The starting design is an antibody Fv modelled against a bacterial lipocalin-like domain-containing protein, on a patch where acidic residues mix with hydrophobic ones.

Target: MEHLVQTKIKPFVGKWSILEMEAWDREYVNMEVPGYFSFNKDGRGSFQFGLVRGEMDCRLENVGGKARIEFSWEGQDELDPVNGRGWAVIEDEELRGRIFLHLGDDSGFRATRS

Starting design: VH: QVQLQESGPGLVKPSETLSLTCTVSGFSVSFYMEHWVRQAPGKGLEWLGVIINVTSAIYNTPFTSRLTISVDTSKNQFSLKLSSVTAADTAVYYCARKELRAFAHWGQGTLVTVSS VL: EIVLTQSPDFQSVTPKEKVTITCRASQSIRLLLHWYQQKPDQSPKLLIKHAKELESGIPSRFSGSGSGTDFTLTINSLEAEDAATYYCQQSEDLPRTFGQGTKLEIK

Structure prediction before any mutation:
């Protein structure tokens, strides 16, 4: 079970540079650091866009025959705690998904390998 | 959906304490996202303060000696007390909730008149 | 404390015209400037966050630009319903502060 999950998560592993987000402008996304999503082999990960930085707990799912990484996350907008969920797939060598703030805004995103 | 509703007396006598409550639904006040803002008739918006944890708040400078902001997580309520009021404190009082630092949600506002 | 100065204080405008409102900060606030619309007897409504991000449900005729100390709200092809007072607000630092407001009236 764990071996199969690690094998299927492998295409997602690494750092992905955010190309754009629906809800947030590119200048905001990159205002502090270049915006990114990073996935580890152990099913953990991290991201930052704008001032929002989070740590992810990831699960792999099969949705419509396609591998989809799904995650919950917790983090902060500098000092303000925030949390949420999200998911991503790989299409055309891009990471494409959606991230949700708990009871707040949500946004699609596209990213490319760093 | 997040909703905010201010409540309290609409009329307060000079030198007394103005007391308002913001009831929040759809989100927990224990994340300290709610701020108080007021607007005197015909004037602009004035930020009053925010609670940053159970025991601490940050107040706009003119109000530090008269303003107390508190939270009651069991009732999901956010409260304001302004002591020693004068006619200059007559205003519409708003609670507002931030999302990524912008005030995305506002209550309807409640007018408080300070008059004898 | 960060002071925001809006210009103009008031403007009478005709529908379909382009309107520009400026906000200048007394020190850099990076992109942490937000624009609100307030109609008479209503609560403020968020239009634009982080200088240029249009809030969901806000018409695309509204746009924002700027960074640092100089910011602009633009209304392309003004509509009668845009008669309101507009406020900028900074969230770089506490206390949060608002601009003094810009009132738009429609003829």
């Amino acid at each position: 079970m764990e071996h199969l999950v690690q094998t299927k998560i492998k295409p997602f592993v690494g750092k992905w540079s955010i190309l754009e987000m629906e809800a947030w402008d590119r200048e905001y996304v990159n205002m502090e650091v270049p915006g990114y999503f990073s996935f580890n082999k152990d099913g953990r990960g991290s991201f930052q866009f704008g001032l929002v930085r989070g740590e992810m707990d990831c699960r792999l799912e099969n949705v419509g025959g396609k591998a989809r990484i799904e995650f919950s996350w917790e983090g902060q907008d500098e000092l303000d705690p925030v949390n949420g969920r999200g998911w991503a797939v790989i299409e055309d060598e891009e990471l494409r998904g959606r991230i949700f703030l708990h009871l707040g805004d949500d946004s699609g995103f596209r990213a490319t390998r760093s | 959906q997040v909703q905010l509703q201010e409540s309290g007396p609409g009329l307060v006598k000079p030198s007394e304490t103005l007391s308002l409550t913001c009831t929040v639904s759809g989100f927990s006040v224990s994340f300290y996202m709610e701020h108080w803002v007021r607007q005197a008739p015909g004037k602009g918006l004035e930020w009053l303060g925010v609670i940053i944890n159970v025991t601490s708040a940050i107040y706009n400078t003119p109000f530090t000696s008269r303003l107390t902001i508190s939270v009651d997580t069991s009732k999901n309520q956010f409260s304001l007390k302004l002591s020693s009021v004068t006619a200059a404190d007559t205003a519409v009082y708003y609670c507002a909730r931030k999302e990524l630092r912008a005030f995305a949600h506002w209550g309807q506002g409640t007018l408080v008149t300070v008059s004898s | 404390e960060i002071v925001l100065t809006q210009s103009p204080d008031f403007q009478s405008v005709t529908p379909k015209e382009k309107v520009t409102i400026t906000c200048r900060a007394s020190q850099s606030i990076r992109l942490l400037l937000h624009w609100y619309q307030q109609k008479p007897d209503q609560s403020p409504k968020l239009l634009i966050k982080h200088a240029k991000e249009l809030e969901s449900g806000i018409p695309s005729r509204f746009s924002g630009s700027g960074s640092g100390t100089d910011f602009t709200l633009t209304i392309n092809s003004l509509e009668a319903e845009d008669a309101a007072t507009y406020y900028c607000q900074q969230s770089e630092d506490l206390p949060r502060t608002f601009g003094q407001g810009t009132k738009l009236e429609i003829k």

Binder residues carry H: or L: for the heavy or light chain, target residues have no prefix, and numbering is sequential along each chain. Every structure and every effect on binding here comes from computation rather than measurement.

In CDR-H3, H:L100 nestles against W24, V52, D77 and L101, while H:E99 hydrogen-bonds to the backbone of D105. Salt bridges link H:K98 to D80, H:R101 to D77 and E78, L:R30 to E78, L:K49 to D105, and L:K52 to E27. The light chain also covers W24, Y28, M31 and L51, and H:F27 rests on L103. This design is the first running best.

## Round 1

L:R30T with L:E53R is predicted to weaken binding greatly. The variant cannot be placed reliably, so any explanation is an inference from the old contacts. Threonine cannot reproduce the salt bridge from L:R30 to E78, and arginine may fit badly where L:E53 meets W24 and the D25 backbone.

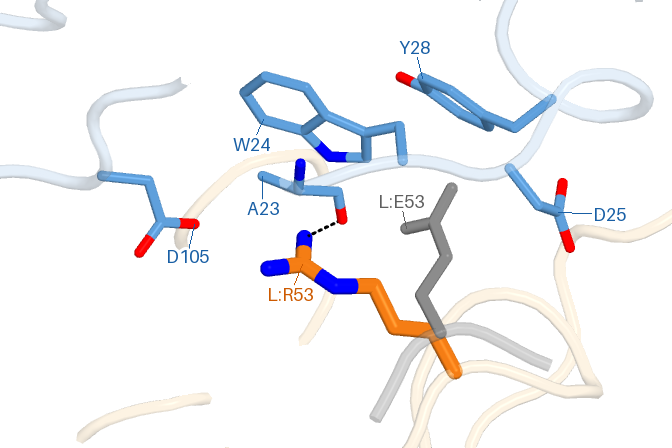
L:E53R near A23, W24 and D25, with the old side chain gray, the new one orange and target residues blue. The close-ups each come from a single predicted structure, whose polar contacts are dashed; a bond that most other predictions lack is treated as absent in the text.

## Round 2

H:R101Y plus L:L31R gives a far poorer predicted binder, with no dependable pose. Tyrosine lacks the positive charge that pairs H:R101 with D77 and E78. In CDR-L1, arginine might seem to suit E27, but it may sacrifice leucine's packing against E27 and Y28.

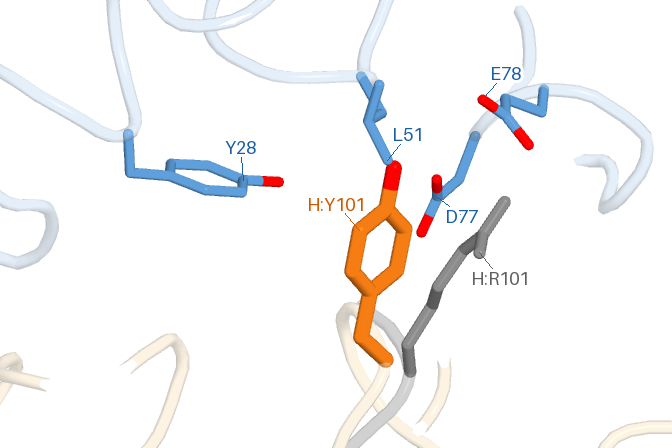
H:R101Y, overlaid on the earlier design's pose, beside L51, D77 and E78.

## Round 3

With H:E99W and L:E53N, predicted binding falls sharply. Both original glutamates hydrogen-bond to target backbone, at D105 and D25 respectively. Tryptophan may be too bulky beside G104, though without a trustworthy model of the complex that remains a guess.

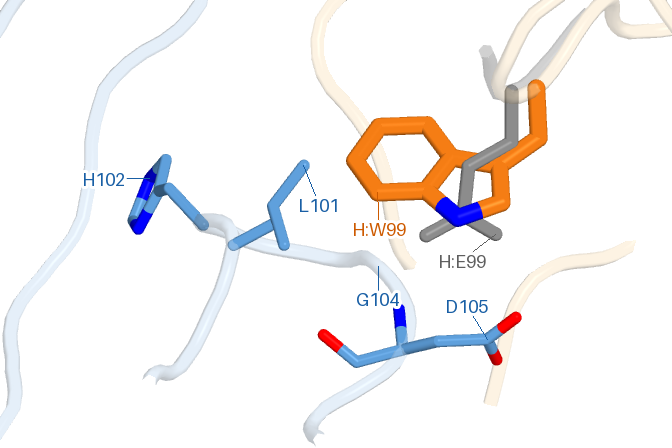
H:E99W alongside L101, G104 and D105.

## Round 4

L:R30A and L:L32F, both in CDR-L1, are predicted to weaken binding severely, and the pose becomes uncertain. Alanine has neither arginine's reach toward M31 nor its charge for E78. Phenylalanine keeps L:32 hydrophobic, but its rigid ring may not fit where leucine meets L51.

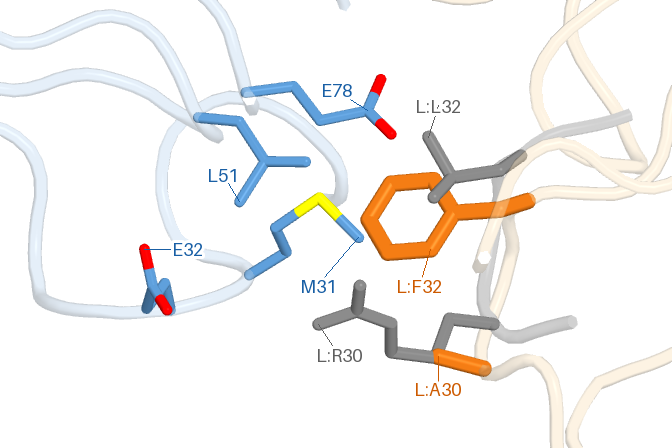
L:L32F and L:R30A with M31, E32, L51 and E78.

## Round 5

Pairing H:E99D with L:L31E makes a much poorer predicted binder, for which no clear binding mode emerges. Aspartate keeps the negative charge near D105 but may be too short for the backbone hydrogen bond. Glutamate at L:31 would put an acid against E27, probably trading packing for repulsion.

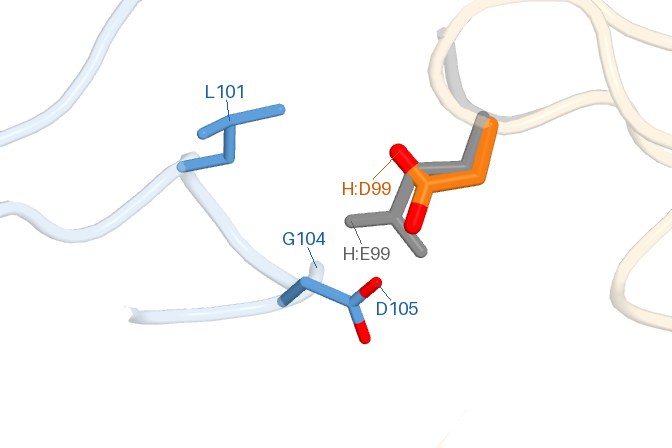
H:E99D, superimposed on the earlier design's pose, near L101, G104 and D105.

## Round 6

H:G26F together with H:R101Y is predicted to weaken binding heavily, leaving no reliable placement. H:G26 in CDR-H1 only grazes L103, though replacing a glycine can strain a loop. Both variants with tyrosine at H:101 fare badly, which suggests that the arginine's charge matters, but neither isolates it.

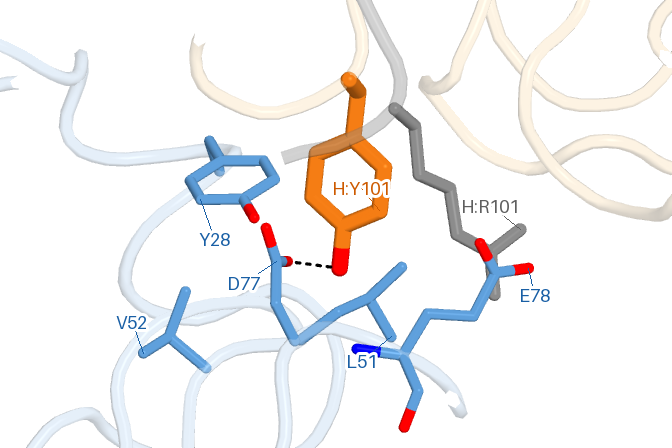
H:R101Y among Y28, L51, D77 and E78.

## Round 7

H:L100M with L:E53D is predicted to strengthen binding, and both mutations enter the running best. Methionine keeps W24 and L101 as neighbours while exchanging V52 and D77 for Y28. The shorter acid at L:53, in CDR-L2, preserves both the W24 contact and the hydrogen bond to the D25 backbone. Elsewhere, L:R30 gains a salt bridge to E32 and H:R101 loses its bridge to D77. Either mutation could be responsible for the gain.

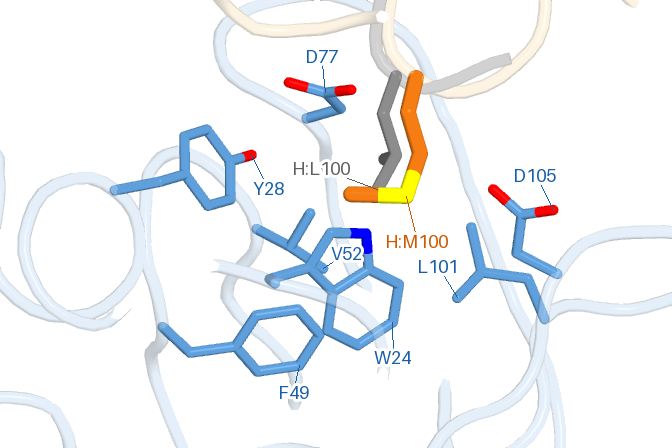
H:L100M surrounded by W24, Y28, V52, D77 and L101.

## Round 8

H:F27L and L:D53N yield a poorer predicted binder than the running best. Leucine still touches L103 and asparagine still touches W24, but the hydrogen bond to D25 disappears, as does the bridge from L:R30 to E78. Those polar losses plausibly outweigh a new contact between H:M100 and V52.

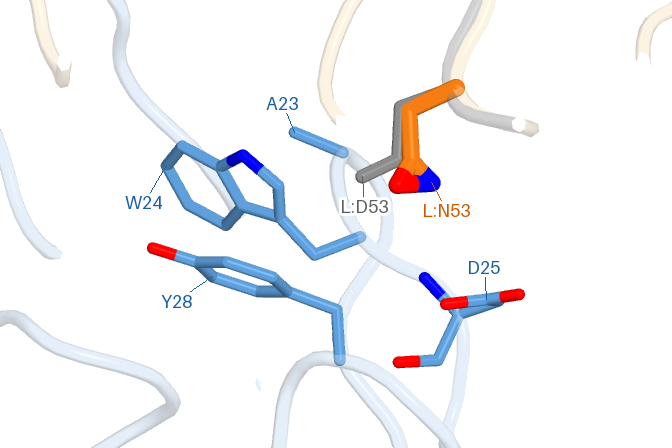
L:D53N next to A23, W24 and D25.

## Round 9

Combining H:F27V with L:K49R is predicted to weaken binding. Valine stays against L103, and arginine at framework position L:49 keeps the salt bridge to D105. However, H:E99 loses its hydrogen bond to the D105 backbone, so the larger cation may disturb the geometry there. Valine may also cover L103 less well.

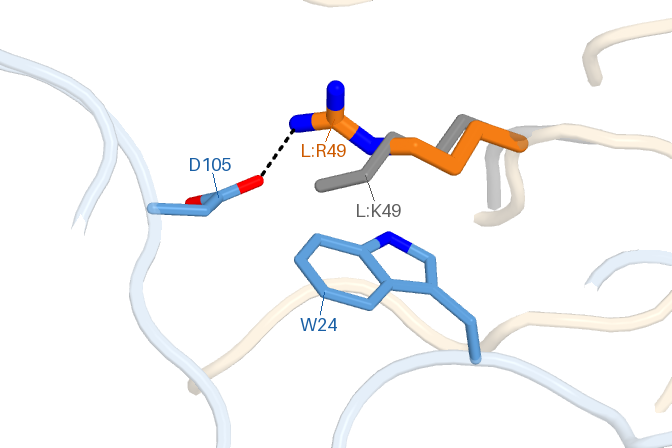
L:K49R with W24 and D105.

## Round 10

L:K49L plus L:K52N brings a large drop in predicted binding, and the complex is no longer modelled with confidence. In the running best, L:K49 pairs with D105 and L:K52 with D25 and E27. Neutral replacements would leave those acids without their partners, a likely cause of the drop.

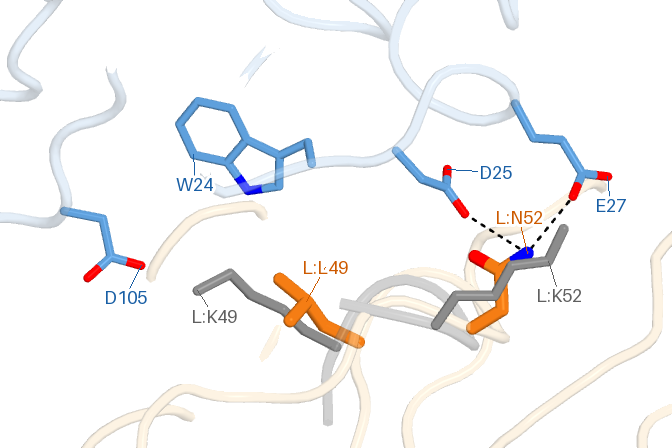
L:K52N and L:K49L near W24, D25, E27 and D105.

## Round 11

The variant carrying H:E99S and L:D53T is a far poorer predicted binder. Serine removes a like-charge pairing with D105, but also gives up the backbone hydrogen bond and any stable contact with the target. Threonine stays on W24 and bonds to the backbone of A23 instead of D25. L:L32 picks up M31, while L:R30 loses its bridge to E78. Any relief from repulsion apparently fails to cover these losses.

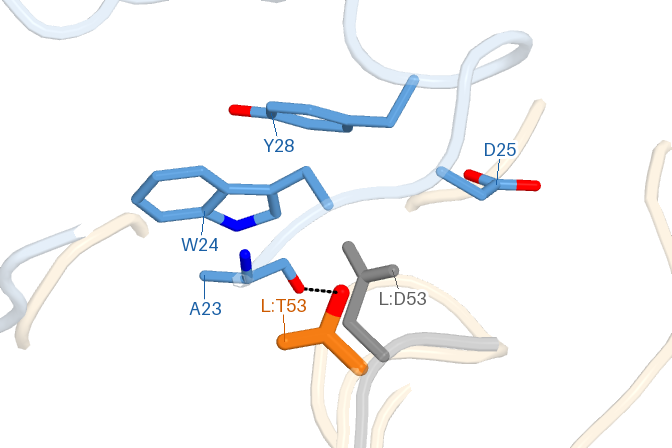
L:D53T beside A23, W24 and D25.

## Round 12

L:K49V with L:H50W is predicted to weaken binding greatly, and no convincing pose remains. Valine cannot form the salt bridge to D105, echoing round 10. Tryptophan may also be too large for the spot where L:H50 lies against Y28.

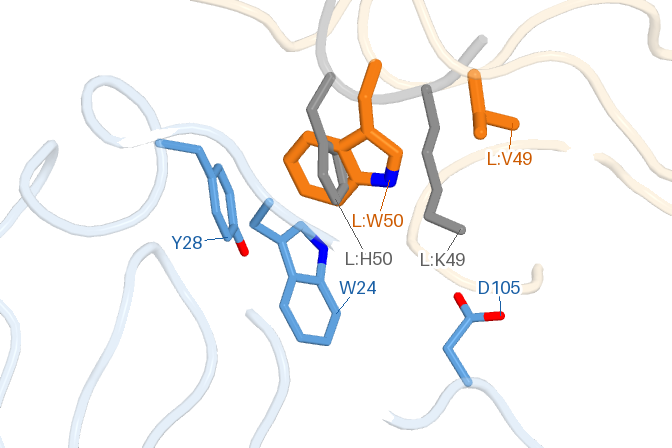
L:H50W and L:K49V alongside W24, Y28 and D105.

## Round 13

H:R101H and L:H50W make a much poorer predicted binder, again with an unresolved pose. H:R101 in the running best lies along L51 and D77 and pairs with E78, a job that the shorter, mostly neutral histidine is unlikely to do. The tryptophan, shared with round 12, could be equally to blame.

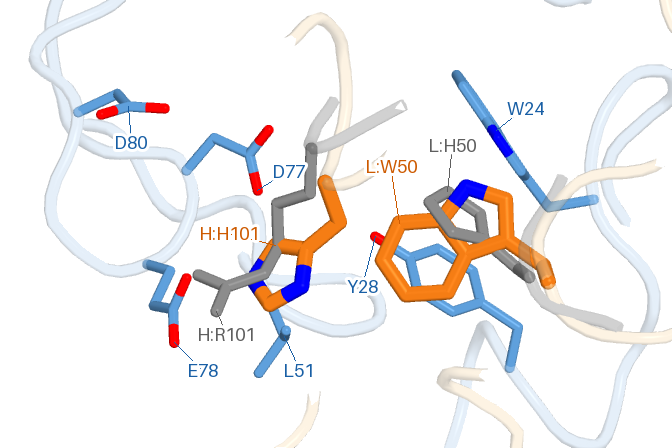
H:R101H and L:H50W with Y28, L51, D77 and E78.

## Round 14

Predicted binding weakens drastically with L:L32N and L:D53E, and the Fv has no well-defined position. Glutamate at L:53 is compatible with the starting pose, so suspicion falls more on the polar asparagine, which replaces leucine's hydrophobic contact with L51.

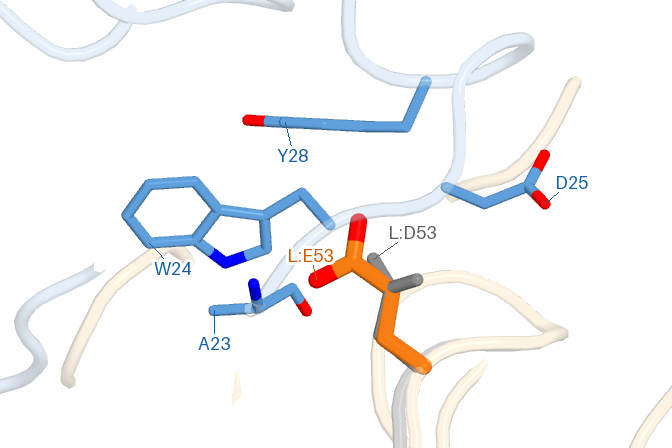
L:D53E, laid onto the earlier design's pose, near A23, W24 and D25.

## Round 15

H:I52M plus L:D53S produces a better predicted binder, which becomes the running best. Serine keeps the W24 contact and the hydrogen bond to the D25 backbone, and H:M100 adds a contact with V52. A small neutral side chain may suit this acidic neighbourhood, provided it holds that bond. Neither residue at H:52, in CDR-H2, consistently touches the target, but an indirect contribution cannot be excluded.

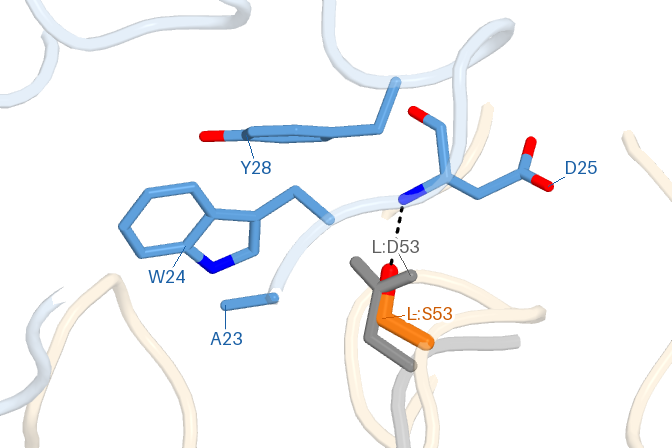
L:D53S with A23, W24, D25 and Y28.

## Round 16

H:F27Y with L:L32F is predicted to weaken binding sharply, with no credible pose to inspect. Tyrosine adds a hydroxyl near the hydrophobic L103, and phenylalanine adds bulk near L51. Taken with round 4, this hints that L:32 has little room for a ring, although a second mutation clouds each case.

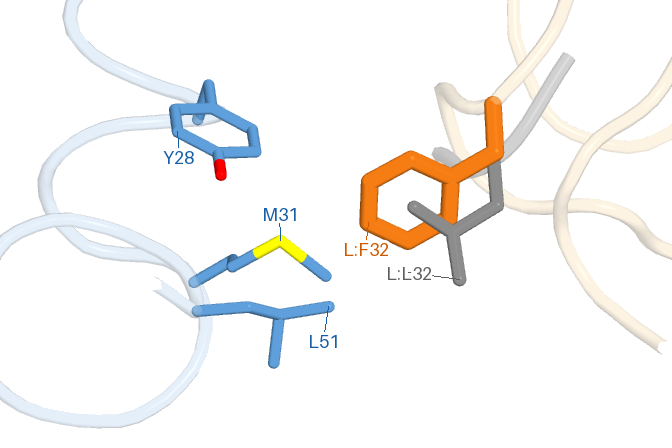
L:L32F next to Y28, M31 and L51.

## Round 17

H:F31D and H:M100L are predicted to strengthen binding, and both are kept. Leucine, the starting residue at H:100, gives up Y28 and regains D77 while holding W24, V52 and L101. Its branched shape may fit this site better. H:31 makes no lasting target contact before or after, but nearby H:M33 now reaches P81, so a shift in CDR-H1 could also contribute.

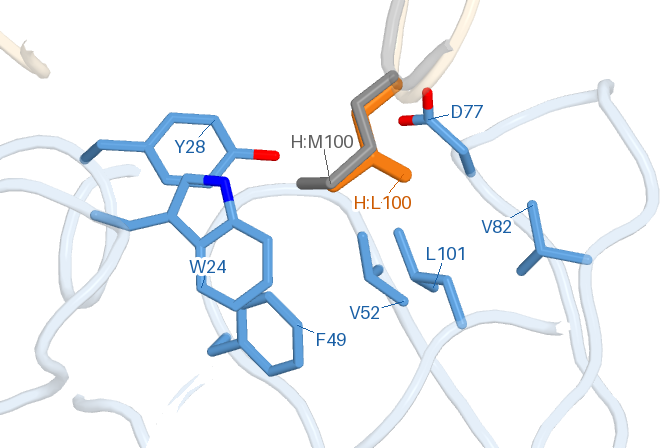
H:M100L among W24, Y28, V52, D77 and L101.

## What the predictions favor

The round 17 design is the best overall, a far better predicted binder than the start, with a confidently modelled interface. Its net mutations are H:F31D, H:I52M and L:E53S.

Final design: VH: QVQLQESGPGLVKPSETLSLTCTVSGFSVSDYMEHWVRQAPGKGLEWLGVIMNVTSAIYNTPFTSRLTISVDTSKNQFSLKLSSVTAADTAVYYCARKELRAFAHWGQGTLVTVSS VL: EIVLTQSPDFQSVTPKEKVTITCRASQSIRLLLHWYQQKPDQSPKLLIKHAKSLESGIPSRFSGSGSGTDFTLTINSLEAEDAATYYCQQSEDLPRTFGQGTKLEIK

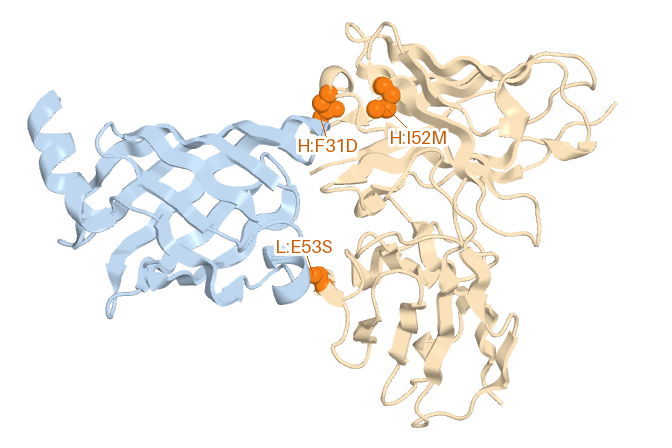
The whole final complex, with the target pale blue, the binder pale orange and side chains that differ from the start as orange spheres.

The predictions favor positive charges facing the target's acids: H:R101 and L:R30 at E78, L:K49 at D105, L:K52 at E27, and the unvaried H:K98 at D80. Alongside them, they favor leucines for packing, with H:L100 against W24, V52 and L101, L:L31 against Y28, and L:L32 against L51. H:F27 on L103, H:M33 on P81 and L:H50 on Y28 extend that surface.

Hydrogen bonds to the target's backbone also appear to matter. L:53 does best as a small polar residue that still reaches D25, and H:99 as glutamate bonded to D105, despite their like charges.

Because mutations come in pairs, each single-position preference is an inference. Together, the predictions argue against removing the salt-bridging cations, putting larger rings at L:32 or L:50, making the CDR-L1 leucines polar, or giving up a backbone hydrogen bond just to shed a negative charge.